# Mutating a minibinder against a folate-pathway pyrophosphokinase

The target is 2-amino-4-hydroxy-6-hydroxymethyldihydropteridine pyrophosphokinase from Hyphomicrobiales.

Target sequence: MTKDATSGARPAPTEIGLGFGSNVGDKKANLFRAMERVFAGPEIEFVEASSVWRTAPWGYLDQDWFANACAIGRTTLSPEEALAFTQSVEEELGREETFRWGPRVIDVDILYLGDARIASERLVIPHREMFNRAFVLTPLAEIRPDLTLDGRSIRQAAARTGEQGFSRLAPPWRPGPDN

Starting binder: SREERIRELEREIEAIDKILEEIEAIMSYYRKTGLNKTPGGAEIYEEKKREFIYYQKEINRLWDELDRLQ

Predicted starting complex, target first:
Amino acid sequence: MTKDATSGARPAPTEIGLGFGSNVGDKKANLFRAMERVFAGPEIEFVEASSVWRTAPWGYLDQDWFANACAIGRTTLSPEEALAFTQSVEEELGREETFRWGPRVIDVDILYLGDARIASERLVIPHREMFNRAFVLTPLAEIRPDLTLDGRSIRQAAARTGEQGFSRLAPPWRPGPDN
Amino acid sequence: SREERIRELEREIEAIDKILEEIEAIMSYYRKTGLNKTPGGAEIYEEKKREFIYYQKEINRLWDELDRLQ
């Protein structure tokens, strides 16, 4: 019997990158409530959040603007478990109306999970479109500028997509004393 | 002092953020009601877009200065 016998031990936590977005109602409050829900339990441990950014989709001001932020956590959840968890948060916070086709209150996207590379019908990690989305890259570069995913630098990708039509809306979310 | 300048910046940012919220609310109202497609309303809507861009540049400059002081 070795002292290293750890049969049944949980895997070591892995860094998870999350993107948050809202364009309806009190957008800033929606993001804060989503972060509160995501990081309140044991599923994902909070590490860091970006500022909240006011973003205009695709650079057009003829649409309602979005609030966007990114956050970093640590988790032992599998990719599929993380997806189910973030979907449960979206569903919980999206129940404002009795109409199923009503506007979505919050989007919570998995951007990456450690070095995992997943390409299934339900989940693509790193997120398929993140390198084309300034509203993801700008807040992510704020907190992980030196991150490289699939050989691509987040700092360089953010610089290439630009920040036209973006402004900061709020300082980073932080967990409360009870989290 | 540095602390006084930081507090000034925070107040200015808050004031401009309220202006941006008001402009966006007007633009959203115009889009939802179709006023942005009337001759007089279209002119007002385009003026609000220019104001939004102006204040967005201003608040970004203030955030950049605040970052340098912290």

All structures here are computed, so every binding effect is a prediction rather than a measurement.

## W to K at position 63

Problem. In the starting design, our first incumbent, W63 lies against target R168 and hydrogen-bonds to its backbone. What happens to predicted affinity when K replaces it?

Solution. Predicted affinity falls, and the mutant has no reliable pose. Lysine probably fails because it trades a broad ring for a positive charge beside an arginine.

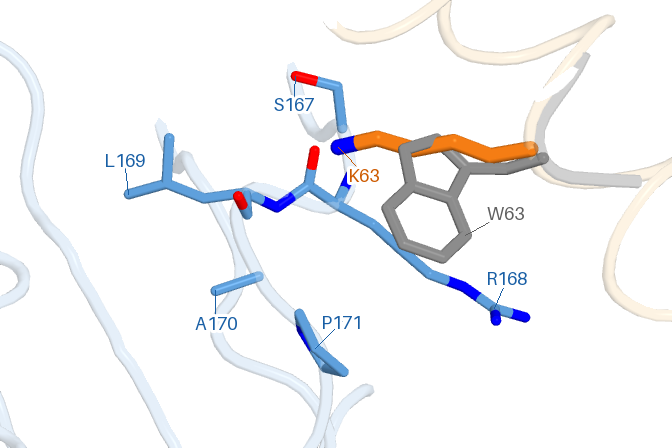
W to K at position 63, overlaid on the incumbent's pose near target R168 and P171, with the old side chain gray, the new one orange and target residues blue. Each close-up shows one of several predicted models, with close polar atoms joined by dashes; only those that persist from model to model count as bonds in the text.

## I to A at position 53, Q to R at 56, I to V at 59

Problem. Binder I53 rests on target L61, Q56 contacts G165 and F166, and I59 grazes S167. Do you think these mutations push predicted affinity up or down?

Solution. Neither direction, it seems. A53 loses steady contact, R56 keeps the hydrogen bond to the target's G165 backbone, and V59 stays peripheral. The lost contacts may matter little, though the effects could cancel.

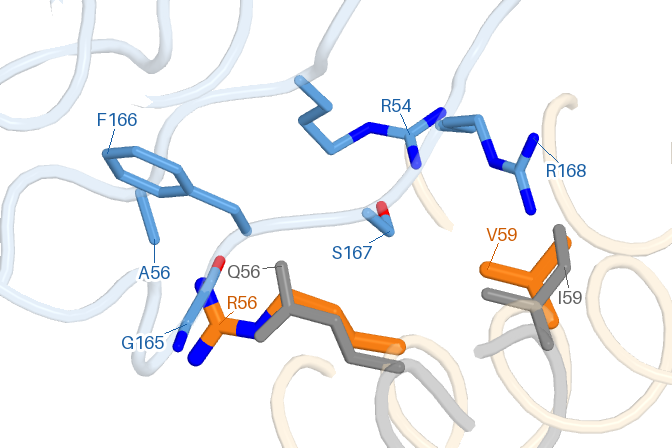
Q to R at position 56 and I to V at 59, near target R54, G165 and S167.

## D to E at position 17, E to V at 21, E to I at 24

Problem. Binder D17 forms a salt bridge with target R54, E21 brushes that arginine, and E24 leans on W65. True or false: this mutant is predicted to outperform the incumbent.

Solution. False, it is predicted to underperform, with no trustworthy pose. Removing acids near target R54 may hurt, but no single mutation can be blamed.

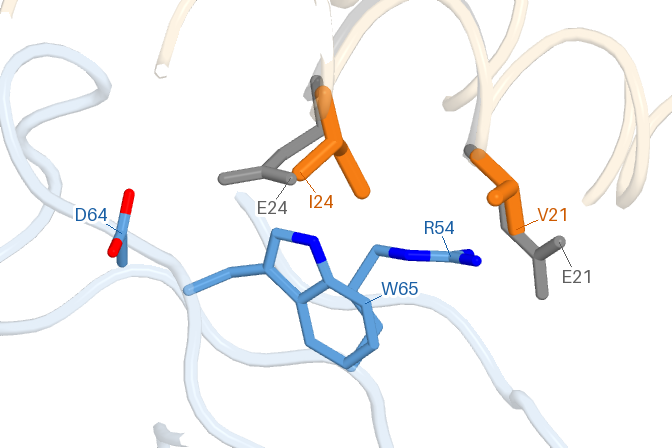
E to I at position 24 and E to V at 21, overlaid on the incumbent's pose near target R54, D64 and W65.

## S to K at position 28, K to Y at 49, W to Y at 63

Problem. Binder S28 hydrogen-bonds to target D64, K49 pairs with D62, and W63 covers R168. True or false: these mutations change predicted binding very little.

Solution. False; predicted binding deteriorates, and the binder cannot be placed with confidence. Losing W63 is again a suspect, although either accompanying mutation could be responsible.

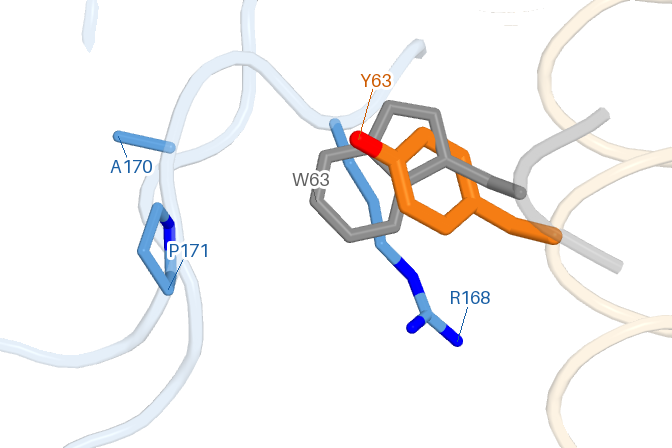
W to Y at position 63, near target R168, A170 and P171.

## K to A at position 49

Problem. Binder K49 makes a salt bridge with target D62. What happens to predicted affinity when alanine is introduced?

Solution. Predicted affinity rises, and this mutant becomes the incumbent. A49 only skims target L61, but binder E24 and Y45 gain hydrogen bonds to the backbones of target W65 and L61, and binder F52 meets target Y60. A shorter side chain may let this loop settle better, outweighing the lost salt bridge.

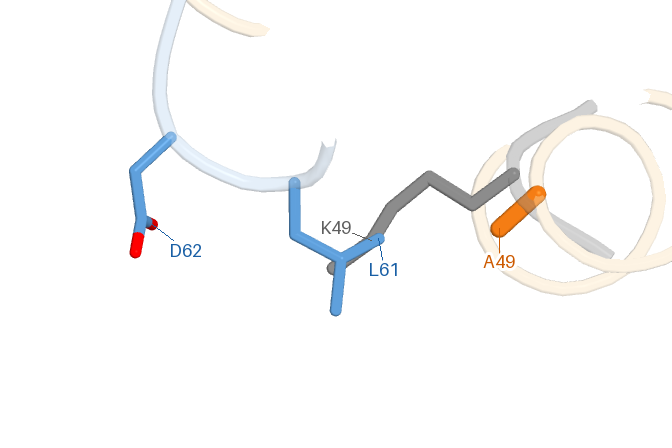
K to A at position 49, near target L61 and D62.

## M to S at position 27

Problem. Binder M27 now makes only glancing contact with target Y60 and L61. In your opinion, does serine move predicted affinity up or down?

Solution. Neither, apparently, so M27 stays. S27 has no lasting contact, and binder Q56 lets go of target Y60. Methionine probably contributes little in this pose.

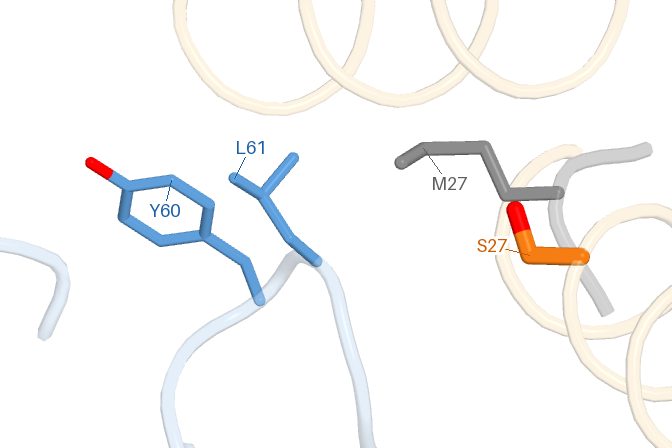
M to S at position 27, near target Y60 and L61.

## A to R at position 49

Problem. Binder A49 lightly touches target L61. True or false: the arginine mutant is predicted to bind better than the incumbent.

Solution. False, it is predicted to bind worse. R49 merely brushes target Y60, and the backbone hydrogen bonds gained by binder E24 and Y45 disappear. In this arrangement, a long side chain seems to unsettle the loop for little return.

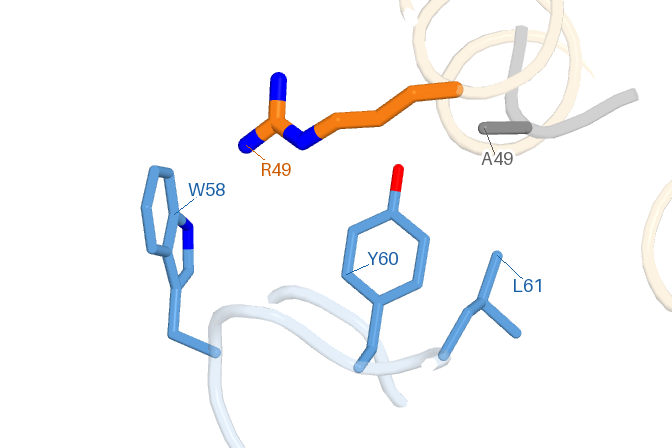
A to R at position 49, near target W58, Y60 and L61.

## F to Y at position 52

Problem. Binder F52 nestles against target Y60 and W65. True or false: adding a hydroxyl changes predicted binding very little.

Solution. False; predicted binding deteriorates. Y52 hydrogen-bonds to target R54 instead, and binder E24 also turns to R54, leaving target K27 and the W65 backbone. The new polar contacts apparently do not repay the lost aromatic packing.

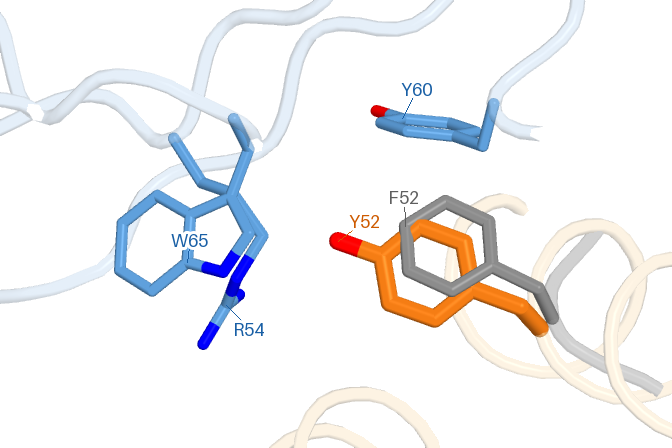
F to Y at position 52, near target R54, Y60 and W65.

## D to V at position 67

Problem. Binder D67 forms a salt bridge with target R168. What does valine do to predicted affinity?

Solution. Predicted affinity falls. V67 hardly reaches the arginine, and binder F52 and Q56 lose contact with target Y60. The charge pair probably secures this end of the helix.

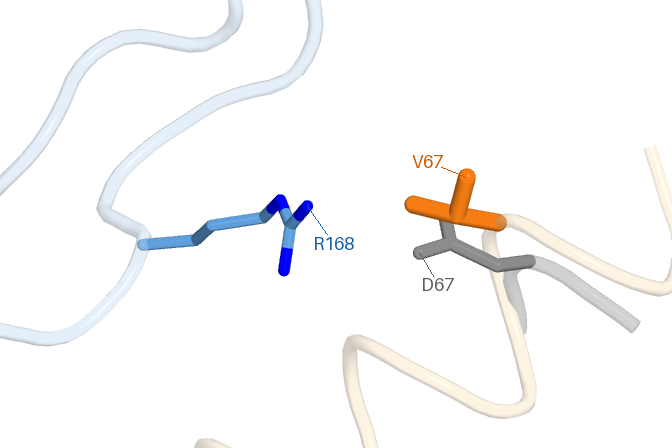
D to V at position 67, near target R168.

## E to W at position 24, M to S at 27, A to R at 49

Problem. Binder E24 pairs with target K27 and hydrogen-bonds to the W65 backbone, but sits near the like-charged D64. Binder M27 and A49 graze target L61. Would you expect affinity to go up or down?

Solution. Neither direction is predicted, and the incumbent stays. The pose shifts: W24 lies against target A56, P57, W58 and W65, while S27 and R49 both meet W58. Binder S28 and R31 lose contacts along target D62 to D64, perhaps offsetting the gains.

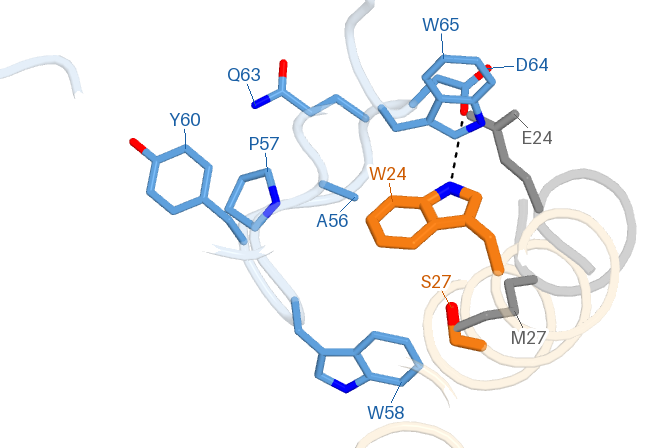
E to W at position 24 and M to S at 27, near target A56, W58 and W65.

## E to W at position 24, A to R at 49, Q to A at 56

Problem. Binder E24 contacts target K27, D64 and W65, and A49 skims L61. Binder Q56 hydrogen-bonds to target Y60, S167 and the G165 backbone. True or false: this mutant is predicted to outperform the incumbent.

Solution. True, by a wide predicted margin, and it becomes the incumbent. W24 packs against target A56, W58, D64 and W65, hydrogen-bonding to D64. Binder M27, R49 and F52 also gather around target W58, while binder A56 rests on target G165. Unlike the previous mutant, this one keeps M27 and shortens position 56; either or both may let the new packing pay off.

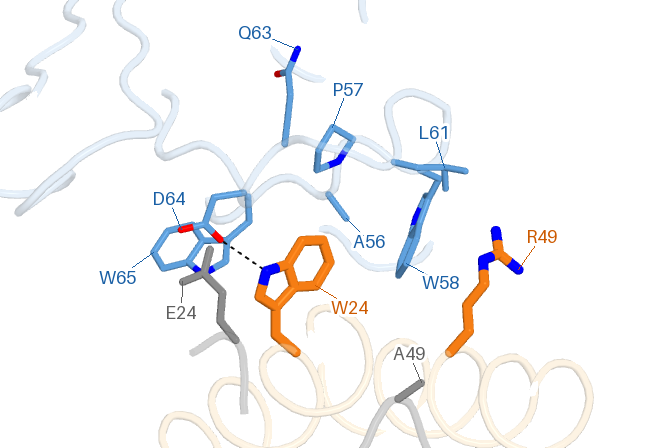
E to W at position 24 and A to R at 49, near target A56, W58, D64 and W65.

## W to E at position 24

Problem. Binder W24 touches target A56, W58, D64 and W65. True or false: restoring glutamate changes predicted binding very little.

Solution. False; predicted binding deteriorates sharply. E24 packs only on target W65 and again puts a negative charge near D64. This isolates W24 as a major contributor, probably because its ring covers a nonpolar patch while its NH donates a hydrogen bond.

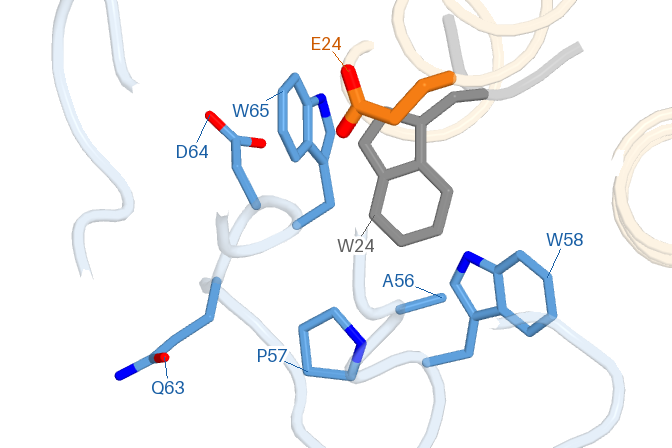
W to E at position 24, near target A56, W58, D64 and W65.

## R to K at position 49

Problem. Binder R49 lies along target W58. What happens to predicted affinity with lysine here?

Solution. Predicted affinity holds steady, and R49 stays. K49 makes the same contact, suggesting that either long, positive side chain suits the aromatic ring.

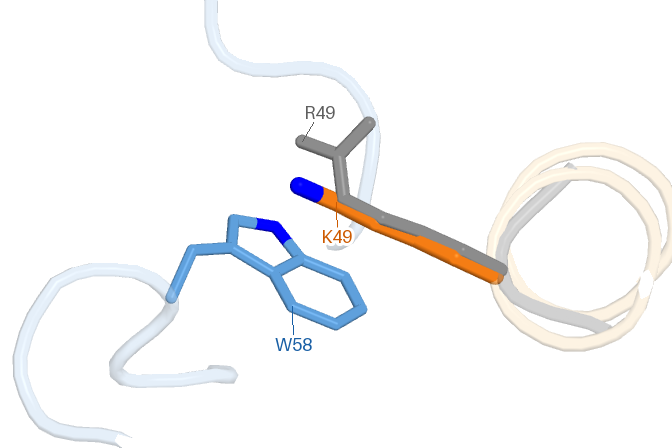
R to K at position 49, near target W58.

## M to I at position 27, R to H at 49, N to G at 60

Problem. Binder M27 and R49 touch target W58, while N60 rests on S167 and hydrogen-bonds to the backbones of F166 and R168. Which way do you think predicted affinity moves?

Solution. Down, and steeply. H49 still meets target W58, but I27 and G60 make no stable contact. Glycine removes the side-chain hydrogen bonds and tends to weaken helices, making it a plausible but unproven culprit.

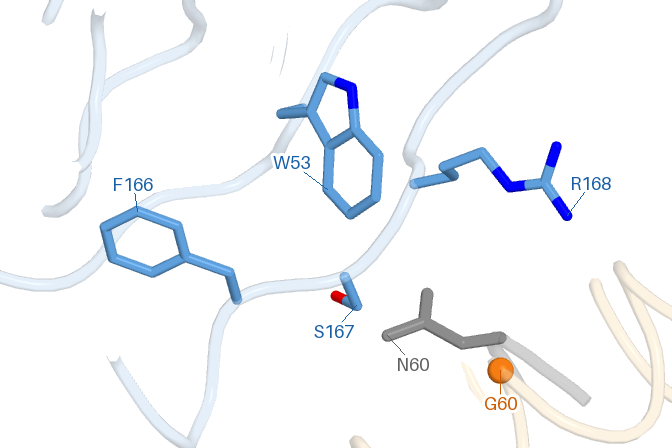
N to G at position 60, near target W53, F166, S167 and R168.

## M to S at position 27, Y to L at 45, F to Q at 52

Problem. Binder M27 touches target W58, Y45 has no consistent partner, and F52 lies against W58 and G165. True or false: this mutant is predicted to beat the incumbent.

Solution. True, it is predicted to bind better and takes over as incumbent. Binder I23, S27 and L45 surround target L61, with S27 hydrogen-bonding to its backbone. Q52 hydrogen-bonds to the target's G165 backbone, although W24 loses its bond to target D64. Enclosing the leucine may explain the gain, but the credit belongs to the combination.

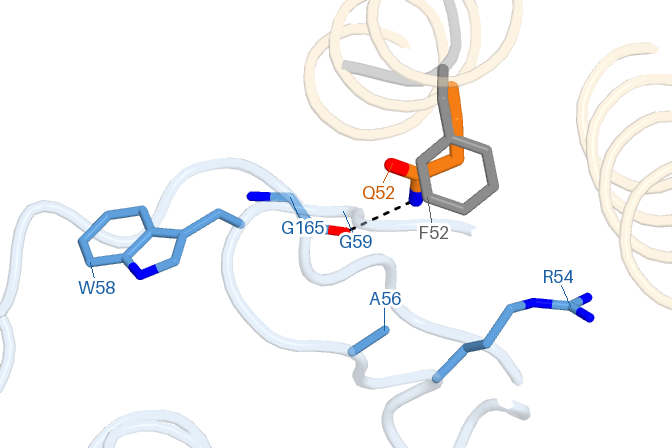
F to Q at position 52, near target R54, W58 and G165.

## A to H at position 56

Problem. Binder A56 sits against target S167. True or false: histidine changes predicted binding very little.

Solution. False; predicted binding deteriorates greatly. H56 reaches target W58, G165, F166 and S167 and adds hydrogen bonds. However, binder L45 leaves target L61, and R49 loses its bond to the W58 backbone. The rigid ring probably disturbs the fit in this pose, despite its own added contacts.

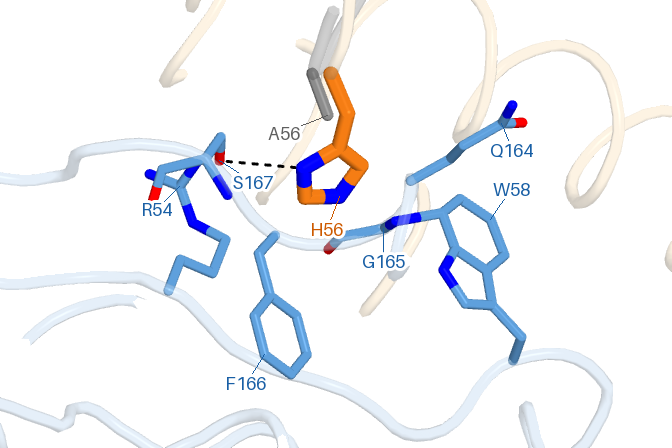
A to H at position 56, near target W58, G165, F166 and S167.

## R to E at position 49, K to E at 57, I to L at 59

Problem. Binder R49 hydrogen-bonds to the target's W58 backbone and runs along G59 to L61. Binder K57 hydrogen-bonds to target Q164, and I59 grazes S167 and R168. What happens to predicted affinity with these mutations?

Solution. Predicted affinity falls a long way. E49 retains only target Y60, E57 scarcely touches Q164, and L59 remains marginal. Glutamate cannot donate the lost hydrogen bonds, so the charge reversals are likely causes, though neither is tested alone.

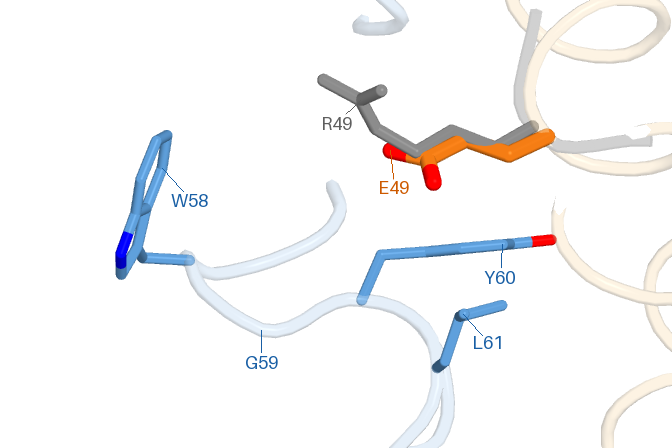
R to E at position 49, near target W58, G59, Y60 and L61.

## The best design and what the target wants

The best design is the last incumbent, carrying W24, S27, L45, R49, Q52 and A56. It has a confidently modeled interface and is predicted to bind far better than the start.

Final binder: SREERIRELEREIEAIDKILEEIWAISSYYRKTGLNKTPGGAEILEEKRREQIYYAKEINRLWDELDRLQ

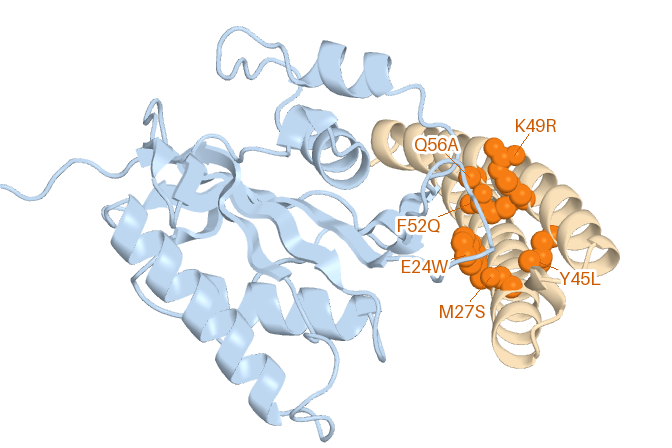
The final complex, with the target pale blue, the binder pale orange and side chains that differ from the start as orange spheres.

The predictions favor tryptophan at binder position 24, against target R54, A56, L61 and W65; its reversion gives the clearest evidence for any retained mutation. Nearby, binder I23, S27 and L45 enclose target L61, and Q52 bonds to the target's G165 backbone, though these are supported only as a group. Position 49 depends on context: alanine is favored before W24 arrives, while arginine or lysine serves afterward. Position 56 does well with a small side chain.

Around target R168, the predictions favor the binder's original residues: a broad aromatic at 63, an acid at 67 and, less certainly, asparagine at 60 to bond with the backbone. Binder D17 and R31 also keep salt bridges with target R54 and D64, although neither is tested alone.

The predictions argue against glutamate at 24, tyrosine at 52, histidine at 56, lysine at 63, valine at 67, and acids at 49 and 57 together. A new hydrogen bond appears worthwhile only when the surrounding fit survives.